User: How can a nanobody grip a mostly helical surface where exposed methionine and isoleucine side chains lie among charged and polar groups? The target is a DUF6455 domain-containing protein from Rhodobacterales.

Target: MTTPVPQREKMRRHTALFDDMAHRVGVDLQDSAISGALTMDEISHAVARCCGCDAPQHCAGLLRREVPMERPPNYCRNGDLLMRLKGDT

Starting nanobody: QVQLQESGGGLVQPGGSLRLSCAASGFTLDDNNMSWVRQAPGEGREWVSAIIGRVDFIYYADSVKGRFTIARDNVKNTLYLLMDSLKSDDTAVYYCARLDGNRFNPSASDIWGQGTQVTVSS

Backbone model:
Amino acid sequence: MTTPVPQREKMRRHTALFDDMAHRVGVDLQDSAISGALTMDEISHAVARCCGCDAPQHCAGLLRREVPMERPPNYCRNGDLLMRLKGDT
Amino acid sequence: QVQLQESGGGLVQPGGSLRLSCAASGFTLDDNNMSWVRQAPGEGREWVSAIIGRVDFIYYADSVKGRFTIARDNVKNTLYLLMDSLKSDDTAVYYCARLDGNRFNPSASDIWGQGTQVTVSS
Repeated sequence: MTTPVPQREKMRRHTALFDDMAHRVGVDLQDSAISGALTMDEISHAVARCCGCDAPQHCAGLLRREVPMERPPNYCRNGDLLMRLKGDT
Repeated sequence: QVQLQESGGGLVQPGGSLRLSCAASGFTLDDNNMSWVRQAPGEGREWVSAIIGRVDFIYYADSVKGRFTIARDNVKNTLYLLMDSLKSDDTAVYYCARLDGNRFNPSASDIWGQGTQVTVSS
């Protein structure tokens, strides 16, 4: 199948990847948003960064293993954001 | 002029299901952060669920996680709340609201619907 993935579907996949990575490193994005540490624009920007990731397959494979992690992999474009949110809890 | 109109409430038995609808006019749901908020008799407003703009990041209150589903139909410009496994504690007027600003703050919603009554009673 060589049909391009629609932009909205790509955003939904990367929303899920971003949320899963956050959870894996100990960040609850919903709690961060409710507390005010994470704005709604920051969520949109983080998903956009994730959509530009060079290693989505590696990320998805890593997340399927369900092993706790202290930090996102070095390639994660949201690593700085997630570590900031983790420190704020 | 912008409006939100809720519908689909009613009387249901515990364990039952309902689908609430919220038709939006005067603005596009896809470009906005939207929420469902409920108010039980004699209580303050309690946020239930929210959906963030085009990325469809979805929040649920702990009290409804796993039982309620928020969804958006961009063709009909309609927001839904699919409620399963309903309990008596879910009895409330349910409001659809548009979040104003960049912070998650249900109190800062700038557009509210009229509300639809959900009653869960044996």

Advisor: It has to cover greasy surface while finding partners for any polar groups it buries. The structures and binding outcomes here are all computed, with no affinity measurements behind them. Numbering runs sequentially along each chain and follows no antibody scheme.

User: In CDR1, binder N33 rests against target M40. What does N33W do?

Advisor: Predicted affinity falls. Tryptophan still meets M40, but binder N102 loses its hydrogen bond to target T39, so the bulk may disturb CDR3.

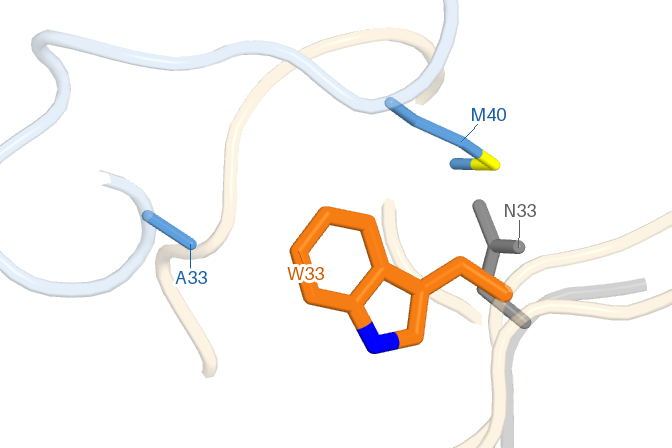
N33W beside target A33 and M40, with the old side chain gray, the new one orange and target residues blue. Each close-up shows one of several predicted models, with close polar atoms joined by dashes; the text goes by what most predictions agree on, which may be fewer bonds.

User: In CDR2, V55 touches target S44 and V47, and its backbone hydrogen-bonds to T15. What about V55L?

Advisor: This edit is expected to reduce affinity. Leucine keeps those contacts and adds target I43, so the contacts alone don't explain the decline.

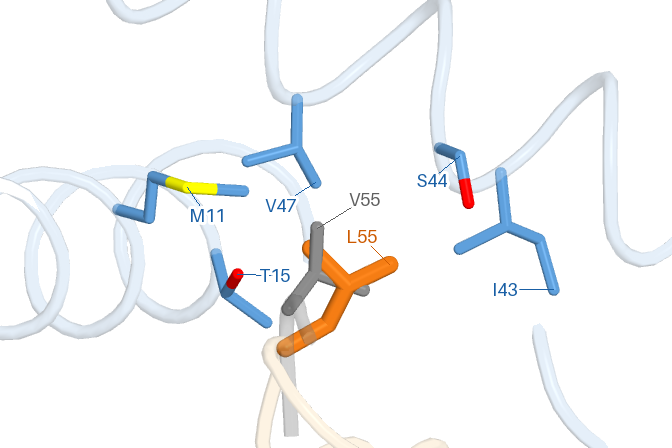
V55L with target M11, T15, I43, S44 and V47.

User: G101 in CDR3 only grazes target M40. How does G101L fare?

Advisor: Predicted affinity decreases, and the candidate has no reliable modelled placement. The loop may need glycine's small size or flexibility.

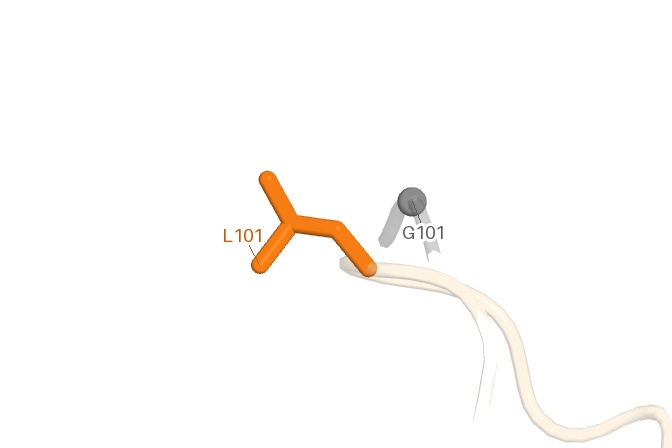
G101L, with no target residue near enough to draw.

User: Binder R103 lies against target T39 and hydrogen-bonds to the G36 backbone. What follows from R103Y?

Advisor: Predicted affinity rises, making this the current lead. Tyrosine keeps the T39 contact without the hydrogen bond, and binder I52 now reaches target I43. A ring may cover this loop better than a flexible, charged chain.

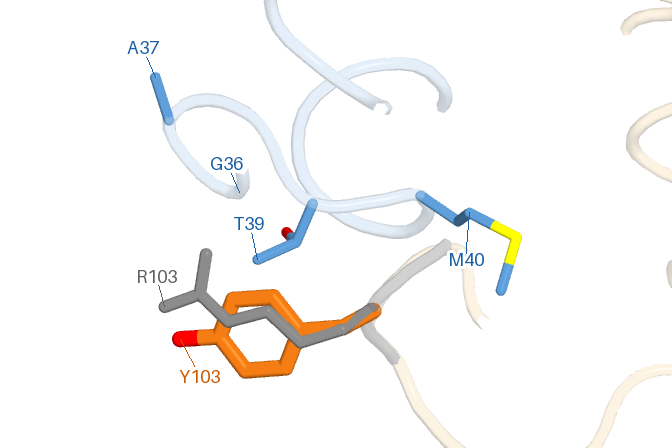
R103Y with target G36, A37, T39 and M40.

User: Its neighbor F104 touches target I34. And F104I?

Advisor: Predicted affinity falls sharply. Isoleucine touches target A33 and I34, but binder I52 loses target I43. A branched chain probably substitutes poorly for the flat ring.

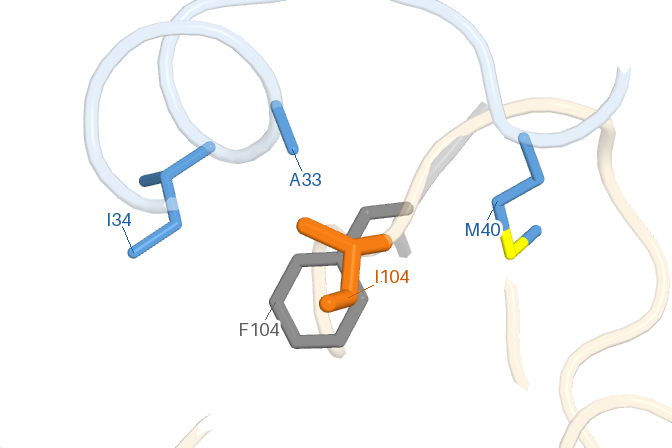
F104I with target A33, I34 and M40.

User: What about F104Y at that same contact with target I34?

Advisor: Predicted affinity decreases. The ring still meets I34, so the cost may lie in accommodating a hydroxyl on a nonpolar patch.

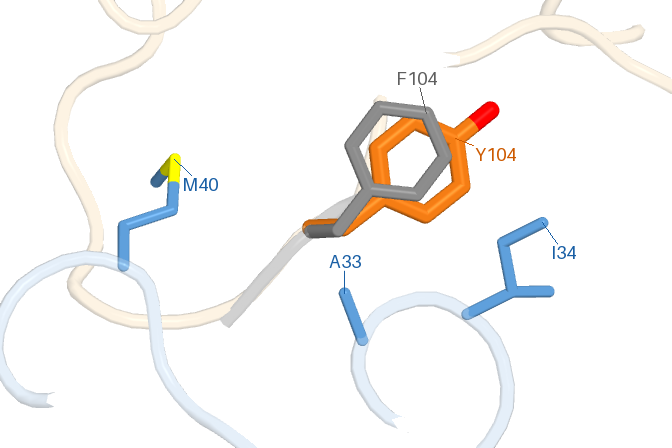
F104Y with target A33, I34 and M40.

User: In CDR2, the R54 backbone hydrogen-bonds to target R8. What does R54F bring?

Advisor: It is expected to reduce affinity. Phenylalanine touches target S44, while the R8 bond and binder I52's contact with target I43 disappear, suggesting a shifted loop.

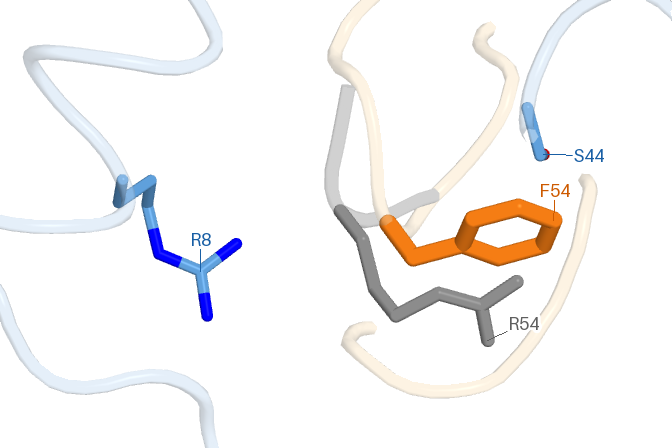
R54F with target R8 and S44.

User: Binder I52 sits against target M40 and I43. How does I52V compare?

Advisor: Predicted affinity is about unchanged, and the current lead stays. Valine keeps only M40, suggesting that reaching I43 from here matters little.

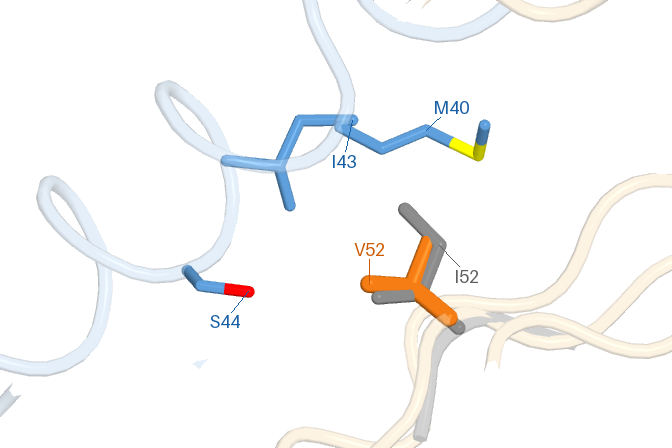
I52V with target M40, I43 and S44.

User: Take R54I+F104I, where the old residues meet target R8 and I34, respectively.

Advisor: Predicted affinity falls steeply. Binder I54 keeps the backbone bond and adds target M11, but I104 only brushes target A33. F104I is the likely cause, given its large cost alone.

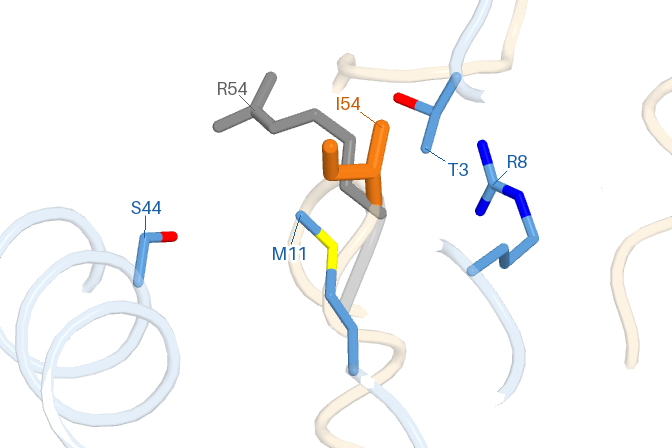
R54I with target T3, R8, M11 and S44.

User: Back at I52, against target M40 and I43, what happens with I52N?

Advisor: Predicted affinity increases, and the current lead now carries I52N+R103Y. Asparagine still touches target M40 and hydrogen-bonds to its backbone and to S44. Binder Y59 and F104 also close onto M40. The amide probably satisfies polar groups that a hydrocarbon can only cover.

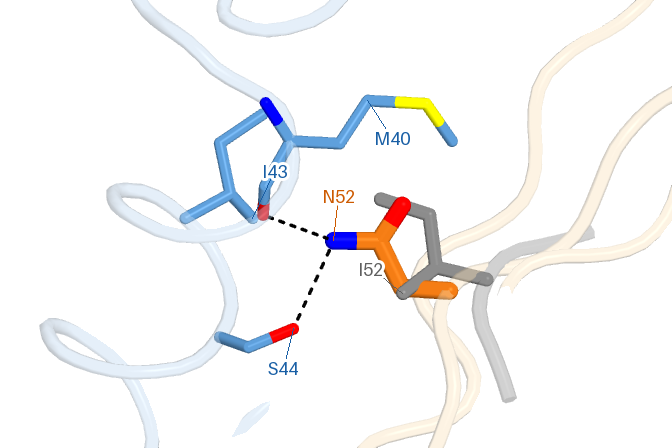
I52N with target M40, I43 and S44.

User: In CDR2, F57 spans target T15, D19, L29, Q30 and I43, while Y59 covers target Q30, A33 and M40. What of F57V+Y59W?

Advisor: There is a large decrease in predicted affinity, with no dependable binding geometry. Shrinking one side chain and enlarging the other may spoil the fit, though their effects can't be separated.

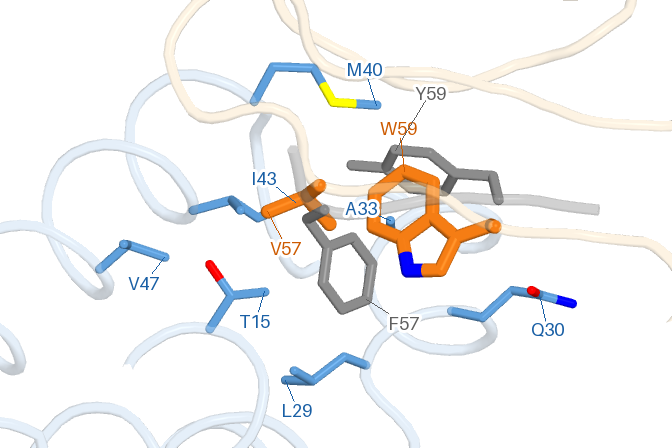
F57V+Y59W with target T15, L29, Q30, A33, M40, I43 and V47.

User: Binder V55 still meets target T15, S44 and V47. And V55Y?

Advisor: This is expected to reduce affinity greatly, and the nanobody's placement becomes uncertain. Together with V55L, it suggests little room beyond a valine.

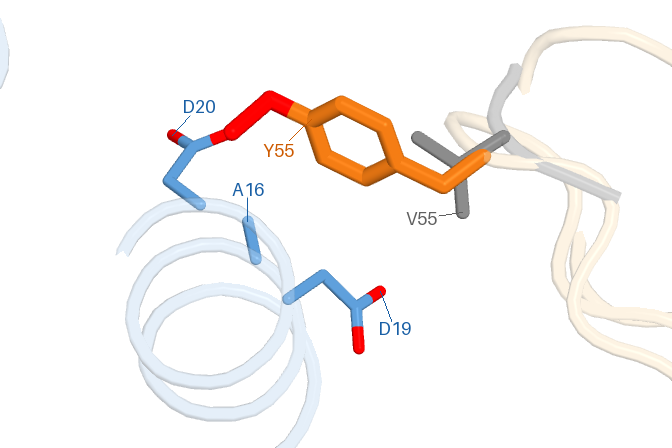
V55Y with target A16, D19 and D20, the old binder overlaid on the new pose.

User: Binder N33 touches target M40, and N102 shares a backbone-to-backbone hydrogen bond with it. How does N33F+N102W do?

Advisor: Predicted affinity falls far, and no convincing complex emerges. Two large rings may crowd M40, but neither edit can be blamed individually.

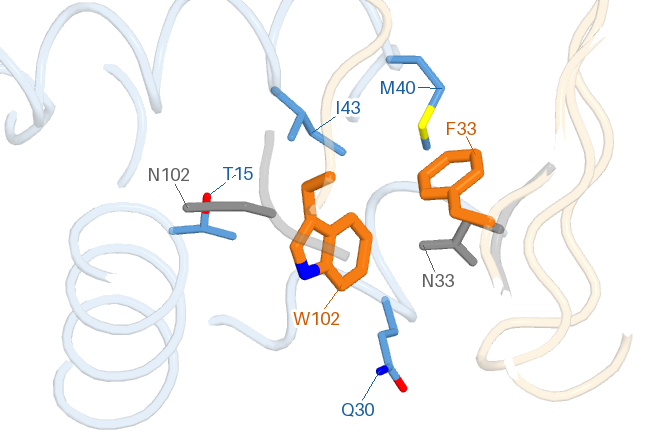
N33F+N102W with target T15, Q30, M40 and I43, the old binder overlaid on the new pose.

User: What about Y59S, replacing the ring over target Q30, A33 and M40?

Advisor: Predicted affinity decreases sharply. Serine retains only Q30, binder F57 loses target D19, and F104 loses target I34. The tyrosine seems to support its neighbors as well as cover surface.

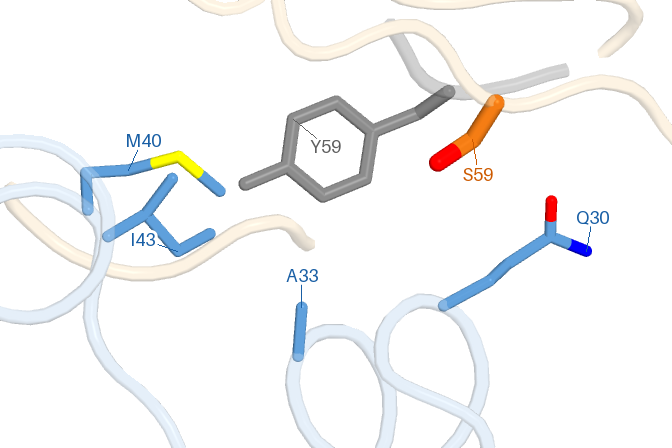
Y59S with target Q30, A33, M40 and I43.

User: Binder R54 now just skims target M11, and N102 bonds to the target M40 backbone. What does R54I+N102S give?

Advisor: The pair is expected to enhance affinity and joins the current lead. I54 settles against M11, and S102 preserves the backbone bond. Binder G101 gains its own backbone bond to M40, and binder D30 gains packing against target R8. Better nonpolar contact and a closer CDR3 may both contribute, as neither edit is tested alone.

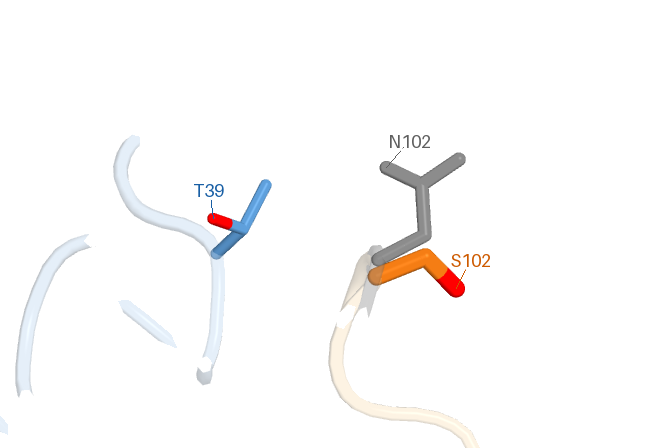
N102S with target T39.

User: With S102 holding that backbone bond to target M40, what does S102I do?

Advisor: Predicted affinity falls. Isoleucine keeps the bond and touches target T39 and D41, but binder G101 loses its backbone bonds to M40 and D41. The added packing apparently comes at the expense of backbone pairing.

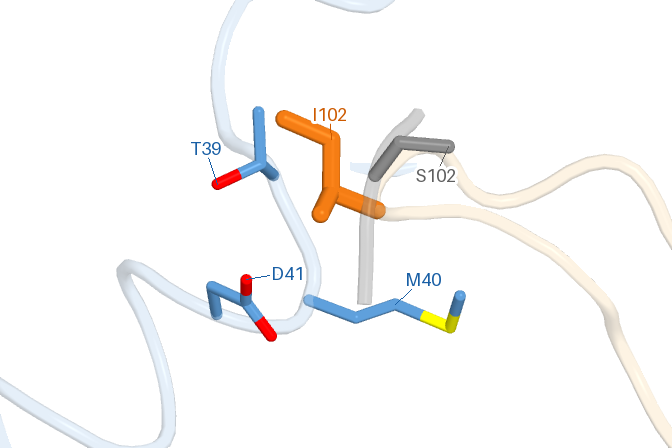
S102I with target T39, M40 and D41.

User: And G101S, at the glycine bonded to target M40 and D41?

Advisor: Predicted affinity decreases greatly. Both bonds vanish, and serine scarcely reaches M40. Even a small side chain may prevent this close approach.

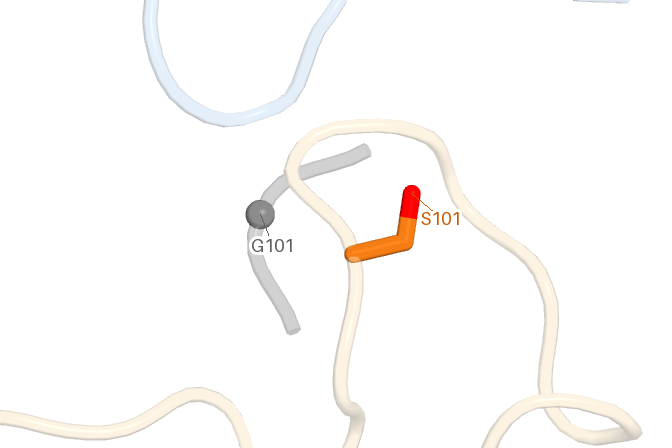
G101S, the old binder overlaid on the new pose, with no target residue near enough to draw.

User: Binder Y59 now contacts target Q30, M40 and I43. How does Y59K fare?

Advisor: A steep fall in predicted affinity follows, with no trustworthy docking arrangement. Charged, flexible lysine is probably a poor replacement for a ring on this largely nonpolar patch.

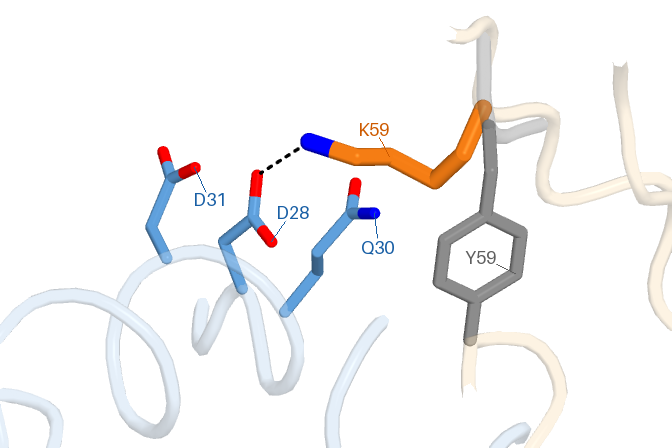
Y59K with target D28, Q30 and D31, the old binder overlaid on the new pose.

User: Binder I54 rests on target M11, and G101 bonds to target M40 and D41. What about I54A+G101S?

Advisor: Predicted affinity decreases. A54 only brushes target T3, R8 and M11, and S101 makes no stable contact, though binder S102 gains target D41. The lost backbone bonds probably matter, but the contacts don't clearly explain why the decline is smaller than with G101S alone.

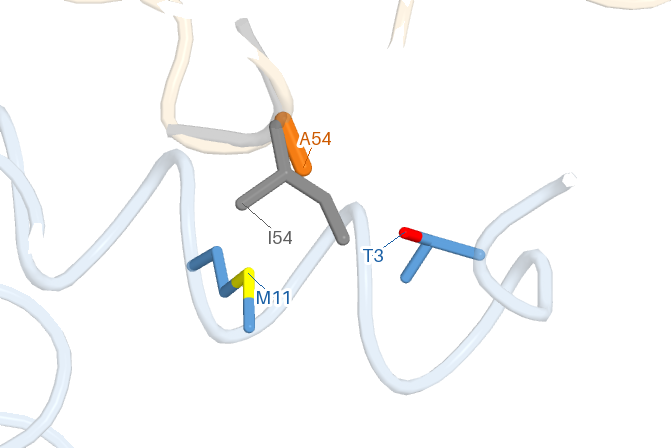
I54A with target T3 and M11.

User: Which candidate comes out best overall?

Advisor: The one carrying I52N+R54I+N102S+R103Y. Its predicted affinity is far above the starting design's, and its interface is modelled with confidence.

Final nanobody: QVQLQESGGGLVQPGGSLRLSCAASGFTLDDNNMSWVRQAPGEGREWVSAINGIVDFIYYADSVKGRFTIARDNVKNTLYLLMDSLKSDDTAVYYCARLDGSYFNPSASDIWGQGTQVTVSS

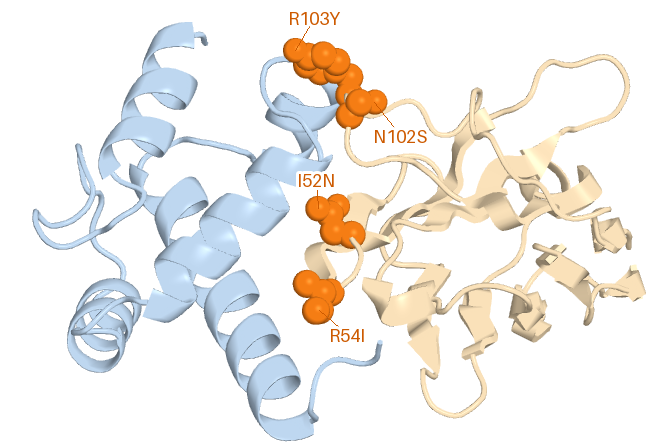
The whole final complex, with the target pale blue, the binder pale orange and side chains that differ from the start as orange spheres.

User: What does this target want from a binder?

Advisor: The predictions favor surrounding target M40 and pairing with its backbone. Binder N33, N52, Y59, L99 and F104 gather around that residue. Asparagine at 52 adds hydrogen bonds to it and to target S44, while glycine at 101, beside a small serine at 102, pairs with the backbone of target M40 and D41.

Around that center, they favor aromatic rings: F57 across target T15, L29 and I43, Y59 over target Q30 and M40, Y103 on target G36 and T39, and F104 against target A33 and I34. Compact valine suits binder position 55, and isoleucine at 54 covers target M11, though its benefit appears only together with N102S.

They disfavor extra bulk at binder positions 33 and 55, phenylalanine at 54, isoleucine at 102, replacing G101, removing the ring at 59 or 104, and adding a hydroxyl to F104.